Designing a nanobody against a RelE/ParE family toxin

The target is a bacterial toxin of the RelE/ParE family, from a type II toxin-antitoxin system.

Target sequence: MYRIQLARRAERGLRRIRQGDPTSYQRIAEAIRSLARDPQPAGVVKMAMFDPPAWRLRVGQYRVVYEIHETEVVIVGVNVAPRGEVYR

Starting nanobody: QVQLVESGGGLVQPGGSLRLSCVASGFTIDDYAMNWFRQAPGKEREFVAGVIPLIDYTYYADSVKGRFTVSRDDAKNTVYLQMNSLKPEDTGVYYCKRQSYDPAFNLWGQGTQVTVSS

Structure prediction before any mutation:
Amino acid sequence: MYRIQLARRAERGLRRIRQGDPTSYQRIAEAIRSLARDPQPAGVVKMAMFDPPAWRLRVGQYRVVYEIHETEVVIVGVNVAPRGEVYR
Amino acid sequence: QVQLVESGGGLVQPGGSLRLSCVASGFTIDDYAMNWFRQAPGKEREFVAGVIPLIDYTYYADSVKGRFTVSRDDAKNTVYLQMNSLKPEDTGVYYCKRQSYDPAFNLWGQGTQVTVSS
């Protein structure tokens, strides 16, 4: 089971979403907690051009961007998914 | 002023219980990861347990799972560590830490002594 860390940008994004869209905030929080058990769930997209590689997961109209380290998952950002970003 | 103050330590027999408190001032605990660490004499500080309130997530070191529970009271801006079934190897100074991925936002409390001895 991985530990979870939130970068400051991710914390700010989550707080903004909690204020403006509390239903999506709860879904995003649940998705983040689930990454501790399975950091590569179905539907996740690897962003291989990053070093270390980043991953993105869609939750409604939002995305969670994160890194997978040996013993932890670092949530780098949480924001509205950019227009045209493909998740299939 | 931003600070963390731990309390609730003491001397307890093996098998006993203690509840530690960490009172935060100058910021809201809801905004940060809040961790407990401990340090025995001559050893490095080691992680014990923590909570990330923003995603309602608690986590524990293997050595304390099932015996220790982290909780919080947002109205009192306080994090708790309930320690049950205490063992002599749990002896040490217990520290509360506000933790961030950005180390500039890390903050330590002063610590509270826990001694488990017959």
């Amino acid at each position: 089971m991985y530990r979870i860390q939130l970068a400051r940008r991710a914390e700010r994004g989550l707080r903004r979403i909690r204020q403006g869209d509390p239903t999506s905030y709860q879904r995003i929080a649940e998705a983040i907690r689930s990454l501790a058990r399975d950091p590569q769930p179905a539907g996740v997209v690897k962003m291989a051009m990053f070093d270390p590689p980043a991953w993105r997961l869609r939750v409604g109209q939002y995305r969670v961007v994160y890194e997978i380290h040996e013993t932890e998952v670092v949530i780098v950002g949480v924001n509205v998914a950019p227009r045209g970003e493909v998740y299939r | 002023q931003v600070q963390l103050v731990e309390s609730g330590g003491g001397l307890v027999q093996p098998g006993g219980s203690l509840r530690l408190s960490c009172v935060a001032s100058g910021f809201t605990i809801d905004d940060y990861a809040m961790n407990w660490f401990r340090q025995a004499p001559g050893k490095e500080r080691e992680f014990v347990a923590g909570v990330i309130p923003l995603i309602d997530y608690t986590y524990y070191a293997d050595s304390v799972k099932g015996r220790f529970t982290v909780s919080r009271d947002d109205a009192k801006n306080t994090v708790y560590l309930q320690m049950n079934s205490l063992k002599p190897e749990d002896t040490g100074v217990y520290y509360c830490k506000r933790q961030s991925y950005d180390p500039a936002f890390n903050l330590w409390g002063q610590g509270t002594q826990v001694t488990v001895s017959s």

The site spans target strand residues R3 to L6, E67 and V74, loop residues including A7, and helical residues between R8 and A36, mixing hydrophobic side chains with many arginines. Numbering is sequential along each chain, with no antibody scheme. All structures and outcomes here are computed predictions, untested by experiment.

Each variant makes one nanobody substitution in the parent sequence, the best design so far.

Problem: True or false: Y59P, in CDR2, weakens predicted binding.

Solution: False, it strengthens it, and P59 is carried forward. Y59 only grazes target R3, and proline makes no lasting contact. The backbone of binder Y101 gains a hydrogen bond to target Q5, while binder D30 and D31 lose salt bridges to target R18 and R15, respectively. These contacts do not readily explain the gain.

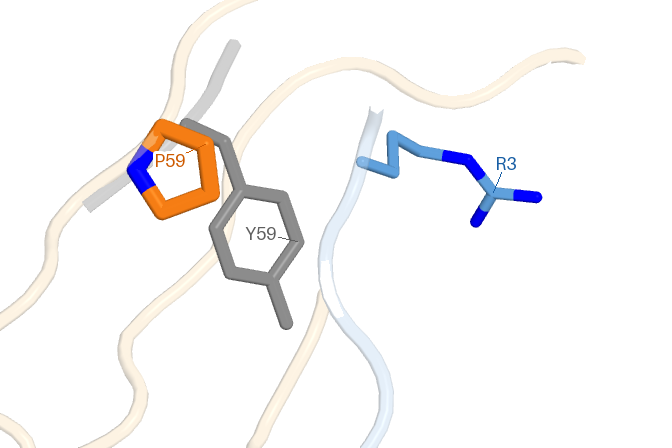
Y59P near target R3, with the old side chain gray, the new one orange and target residues blue. Each close-up shows one of several predicted models, with close polar atoms joined by dashes; the text counts only contacts that most of the models share.

Problem: Indicate whether L54F, in CDR2, raises, lowers or preserves predicted binding.

Solution: It lowers it sharply. L54 nestles against target L6, E11, L14 and R15, and its backbone hydrogen-bonds to target Y25. With phenylalanine, no reliable complex is predicted. The rigid ring is probably too bulky for this pocket.

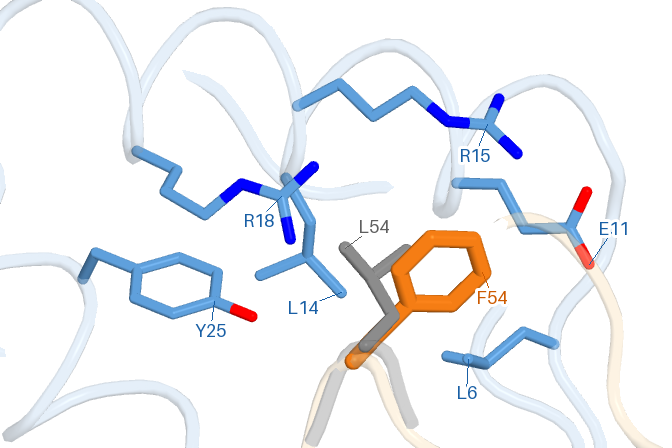
L54F with target L6, E11, L14, R15, R18 and Y25.

Problem: Would you tell me whether the L54D variant is predicted to bind more tightly or more loosely than the parent sequence?

Solution: Far more loosely, again without a trustworthy pose. Despite the nearby arginines, aspartate would probably bury a charge against target L6 and L14, close to acidic E11. L54 stays.

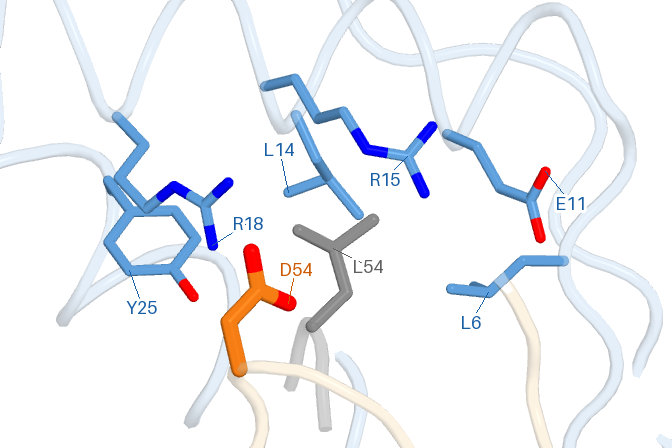
L54D laid onto the parent's pose, with target L6, E11, L14, R15, R18 and Y25.

Problem: If F105L were made in CDR3, would you expect a stronger or weaker binder?

Solution: Neither; predicted binding is comparable, and F105 stays. Both side chains just brush target R8, so the ring seems to contribute little.

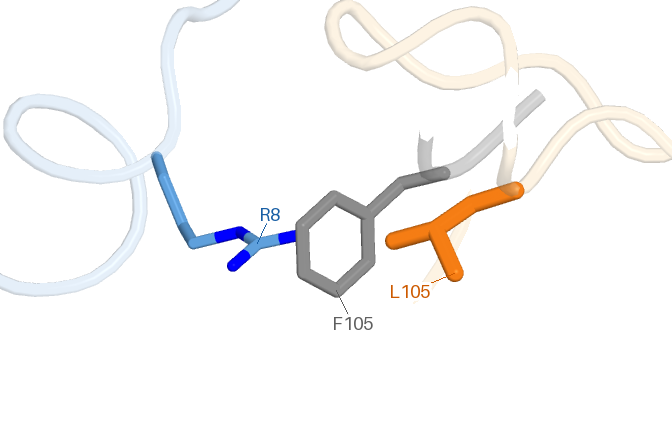
F105L beside target R8.

Problem: True or false: Y57F, in CDR2, weakens predicted binding.

Solution: False, it strengthens it, and F57 joins the parent sequence. Tyrosine rests against target I4 and R33; phenylalanine keeps both and also reaches A36. Shedding the hydroxyl may let the ring settle onto this largely nonpolar patch.

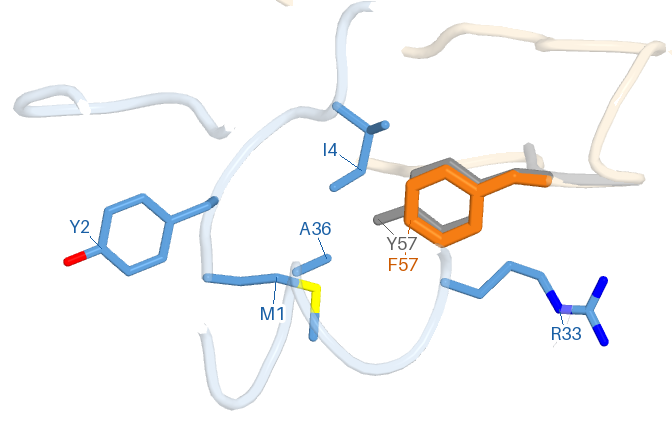
Y57F with target I4, R33 and A36.

Problem: Indicate whether D31H, in CDR1, raises, lowers or preserves predicted binding.

Solution: It preserves it, and D31 stays. In this parent, the D31 backbone hydrogen-bonds to target R15, which histidine only skims. Neither that bond nor the negative charge appears essential.

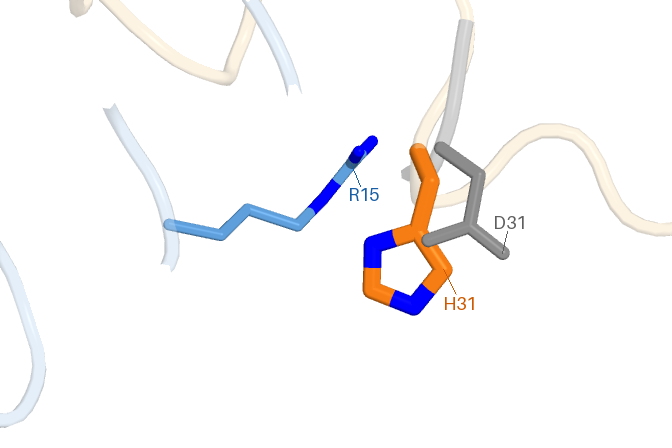
D31H beside target R15.

Problem: Is the F57K variant predicted to bind more tightly or more loosely than the parent sequence?

Solution: Far more loosely. Phenylalanine covers target I4, R33 and A36, whereas lysine yields no dependable pose. It removes the flat packing surface and brings a positive charge near R33, and either could be responsible.

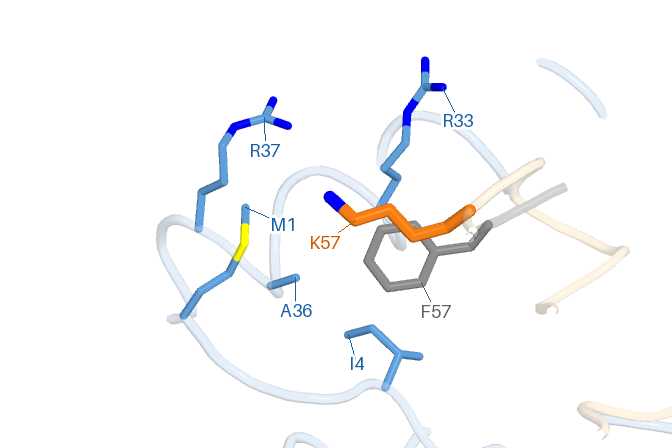
F57K with target I4, R33, A36 and R37.

Problem: If Y101R were made in CDR3, would you expect a stronger or weaker binder?

Solution: Weaker, the prediction says. Y101 lies against target A7 and V74, with its backbone hydrogen-bonded to Q5. Arginine touches Q5 and V74 but loses A7 and the hydrogen bond, and binder Q99 loses its packing against Q5. A long, charged side chain seems ill suited to this small hydrophobic patch.

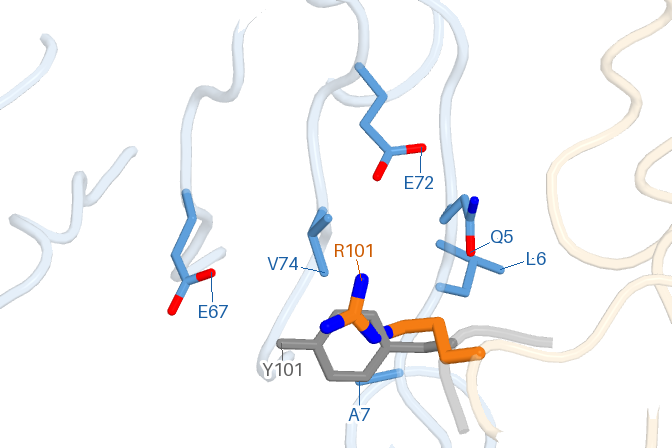
Y101R with target Q5, A7, E67 and V74.

Problem: True or false: Y101V weakens predicted binding.

Solution: False; it barely shifts, and Y101 stays. Valine keeps the backbone hydrogen bond to target Q5 and packs against Q5, A7 and V74. A compact nonpolar side chain apparently serves as well as the ring.

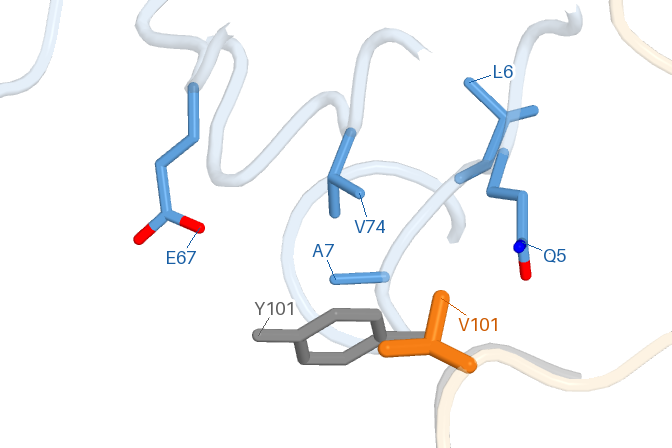
Y101V with target Q5, A7 and V74.

Problem: Indicate whether Y101D raises, lowers or preserves predicted binding.

Solution: It lowers it. Aspartate still touches target A7 and hydrogen-bonds to the backbone of R8, while binder I52 gains contact with target L6. However, the V74 packing and Q5 hydrogen bond disappear. Both charged substitutions at 101 lose that bond, suggesting that nonpolar packing helps hold the backbone in place.

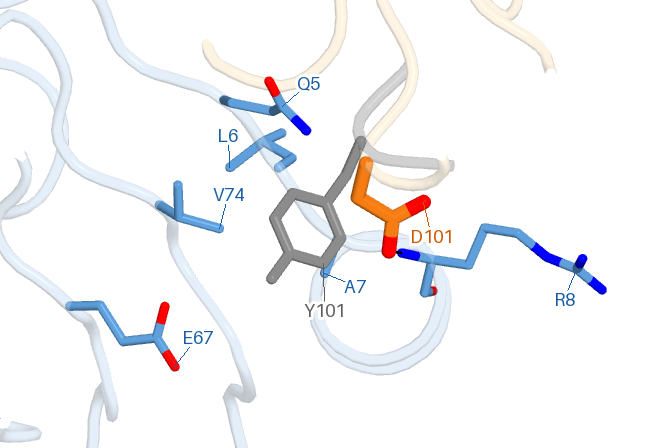
Y101D with target Q5, A7, R8 and V74.

Problem: Would you say the Y32R variant, in CDR1, is predicted to bind more tightly or more loosely than the parent sequence?

Solution: More tightly, and R32 is carried forward. Tyrosine only brushes target R8, and arginine has no persistent target contact. Elsewhere, binder D31 gains a salt bridge to target R18, and binder I52 and I55 gain packing against target L6 and I4, respectively. The benefit may be indirect, through how the loops sit.

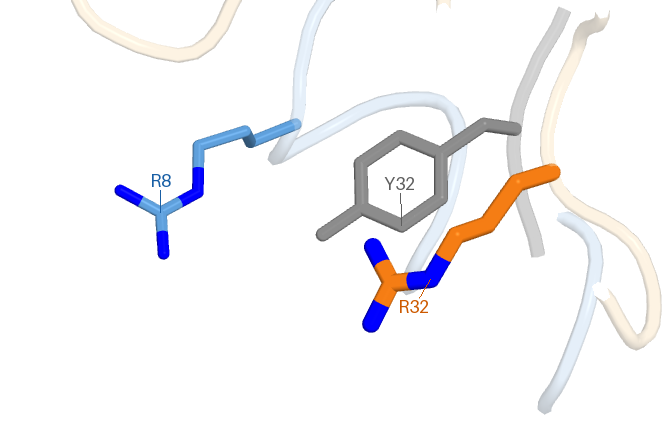
Y32R near target R8.

Problem: If F57Y were made, would you expect a stronger or weaker binder?

Solution: Neither; predicted binding is comparable, and F57 stays. Tyrosine keeps target I4 and R33 but gives up A36. Phenylalanine's earlier advantage does not recur in this parent, so the ring probably matters more than the absence of a hydroxyl.

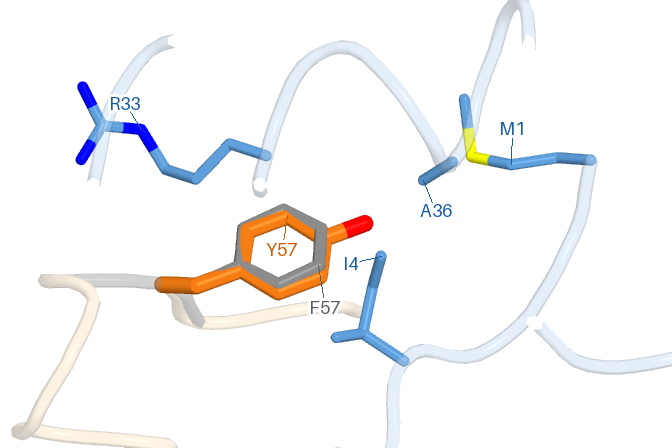
F57Y with target I4, R33 and A36.

Problem: True or false: F105D weakens predicted binding.

Solution: False; it hardly changes, and F105 stays. The glancing contact with target R8 vanishes, and aspartate forms no steady salt bridge in its place. This position appears peripheral.

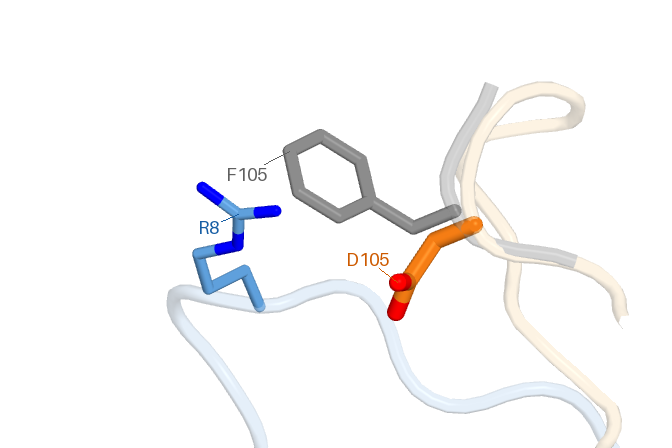
F105D near target R8.

Problem: Indicate whether P53I, in CDR2, raises, lowers or preserves predicted binding.

Solution: It lowers it. Both residues scarcely touch target Y25, so contacts do not explain the loss. Proline's constrained backbone may shape the loop that presents binder L54 and I55.

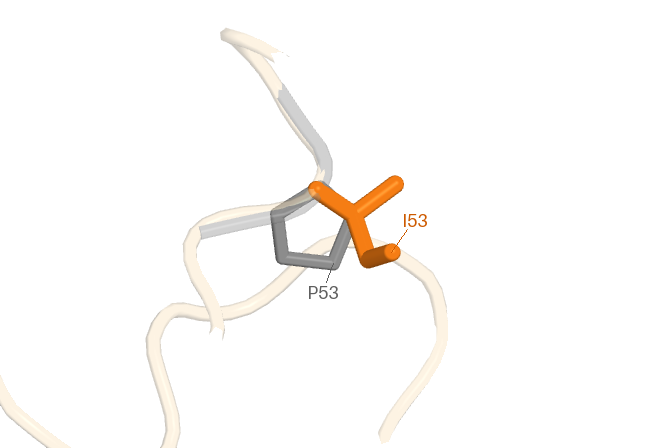
P53I, with no target residue close enough to be drawn.

Problem: Is the I55M variant, in CDR2, predicted to bind more tightly or more loosely than the parent sequence?

Solution: Far more loosely. I55 packs against target I4, A29, I32 and R33, with a backbone hydrogen bond to R33. Methionine keeps that bond, I4 and I32, and reaches L6, but loses the packing against A29 and R33. Binder I52 also loses target L6, and binder F57 loses target I4. The longer, unbranched chain probably unsettles its neighbours.

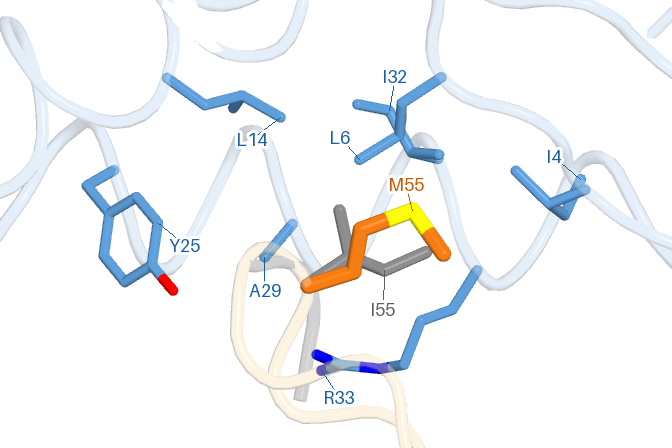
I55M with target I4, L6, A29, I32 and R33.

Problem: If I52L were made in CDR2, would you expect a stronger or weaker binder?

Solution: Neither; predicted binding is much the same, and I52 stays. Isoleucine touches target I4 and L6. Leucine keeps only I4, but binder I55 picks up L6, which may compensate.

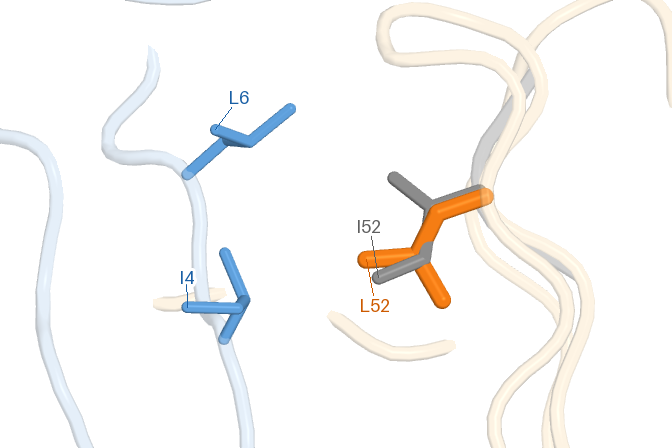
I52L with target I4 and L6.

The best design combines Y59P, Y57F and Y32R. It has a confidently modelled interface and is predicted to bind far better than the starting nanobody.

Final sequence: QVQLVESGGGLVQPGGSLRLSCVASGFTIDDRAMNWFRQAPGKEREFVAGVIPLIDFTPYADSVKGRFTVSRDDAKNTVYLQMNSLKPEDTGVYYCKRQSYDPAFNLWGQGTQVTVSS

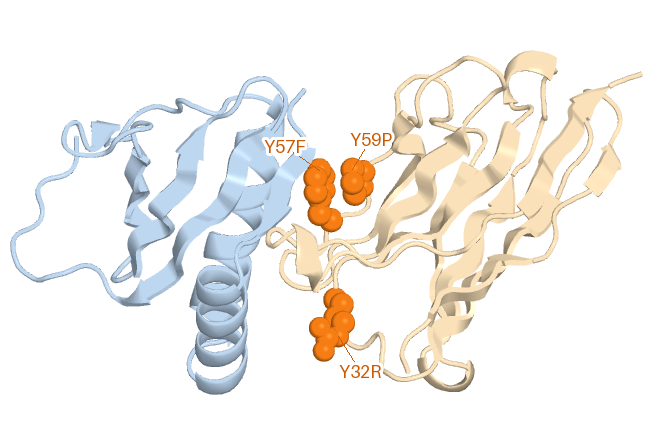
The whole final complex, target pale blue and binder pale orange, with side chains that differ from the start as orange spheres.

For this target, the predictions favor a closely fitted hydrophobic CDR2: leucine at binder position 54 against target L6 and L14, isoleucine at 55 against A29 and I32, and an aromatic ring at 57 against I4 and R33. Position 52 accepts isoleucine or leucine, and 53 prefers proline. In CDR3, tyrosine or valine at 101 covers target A7 and V74.

Around this core, binder F47 meets target R3, binder Q99 hydrogen-bonds to target Q5, and binder D31 pairs with target R15 and R18, although histidine at 31 is tolerated in an earlier parent. Position 105 is permissive, while P59 and R32 are favored without steady contacts of their own. The predictions argue against phenylalanine or aspartate at 54, methionine at 55, lysine at 57, isoleucine at 53, and either charge at 101.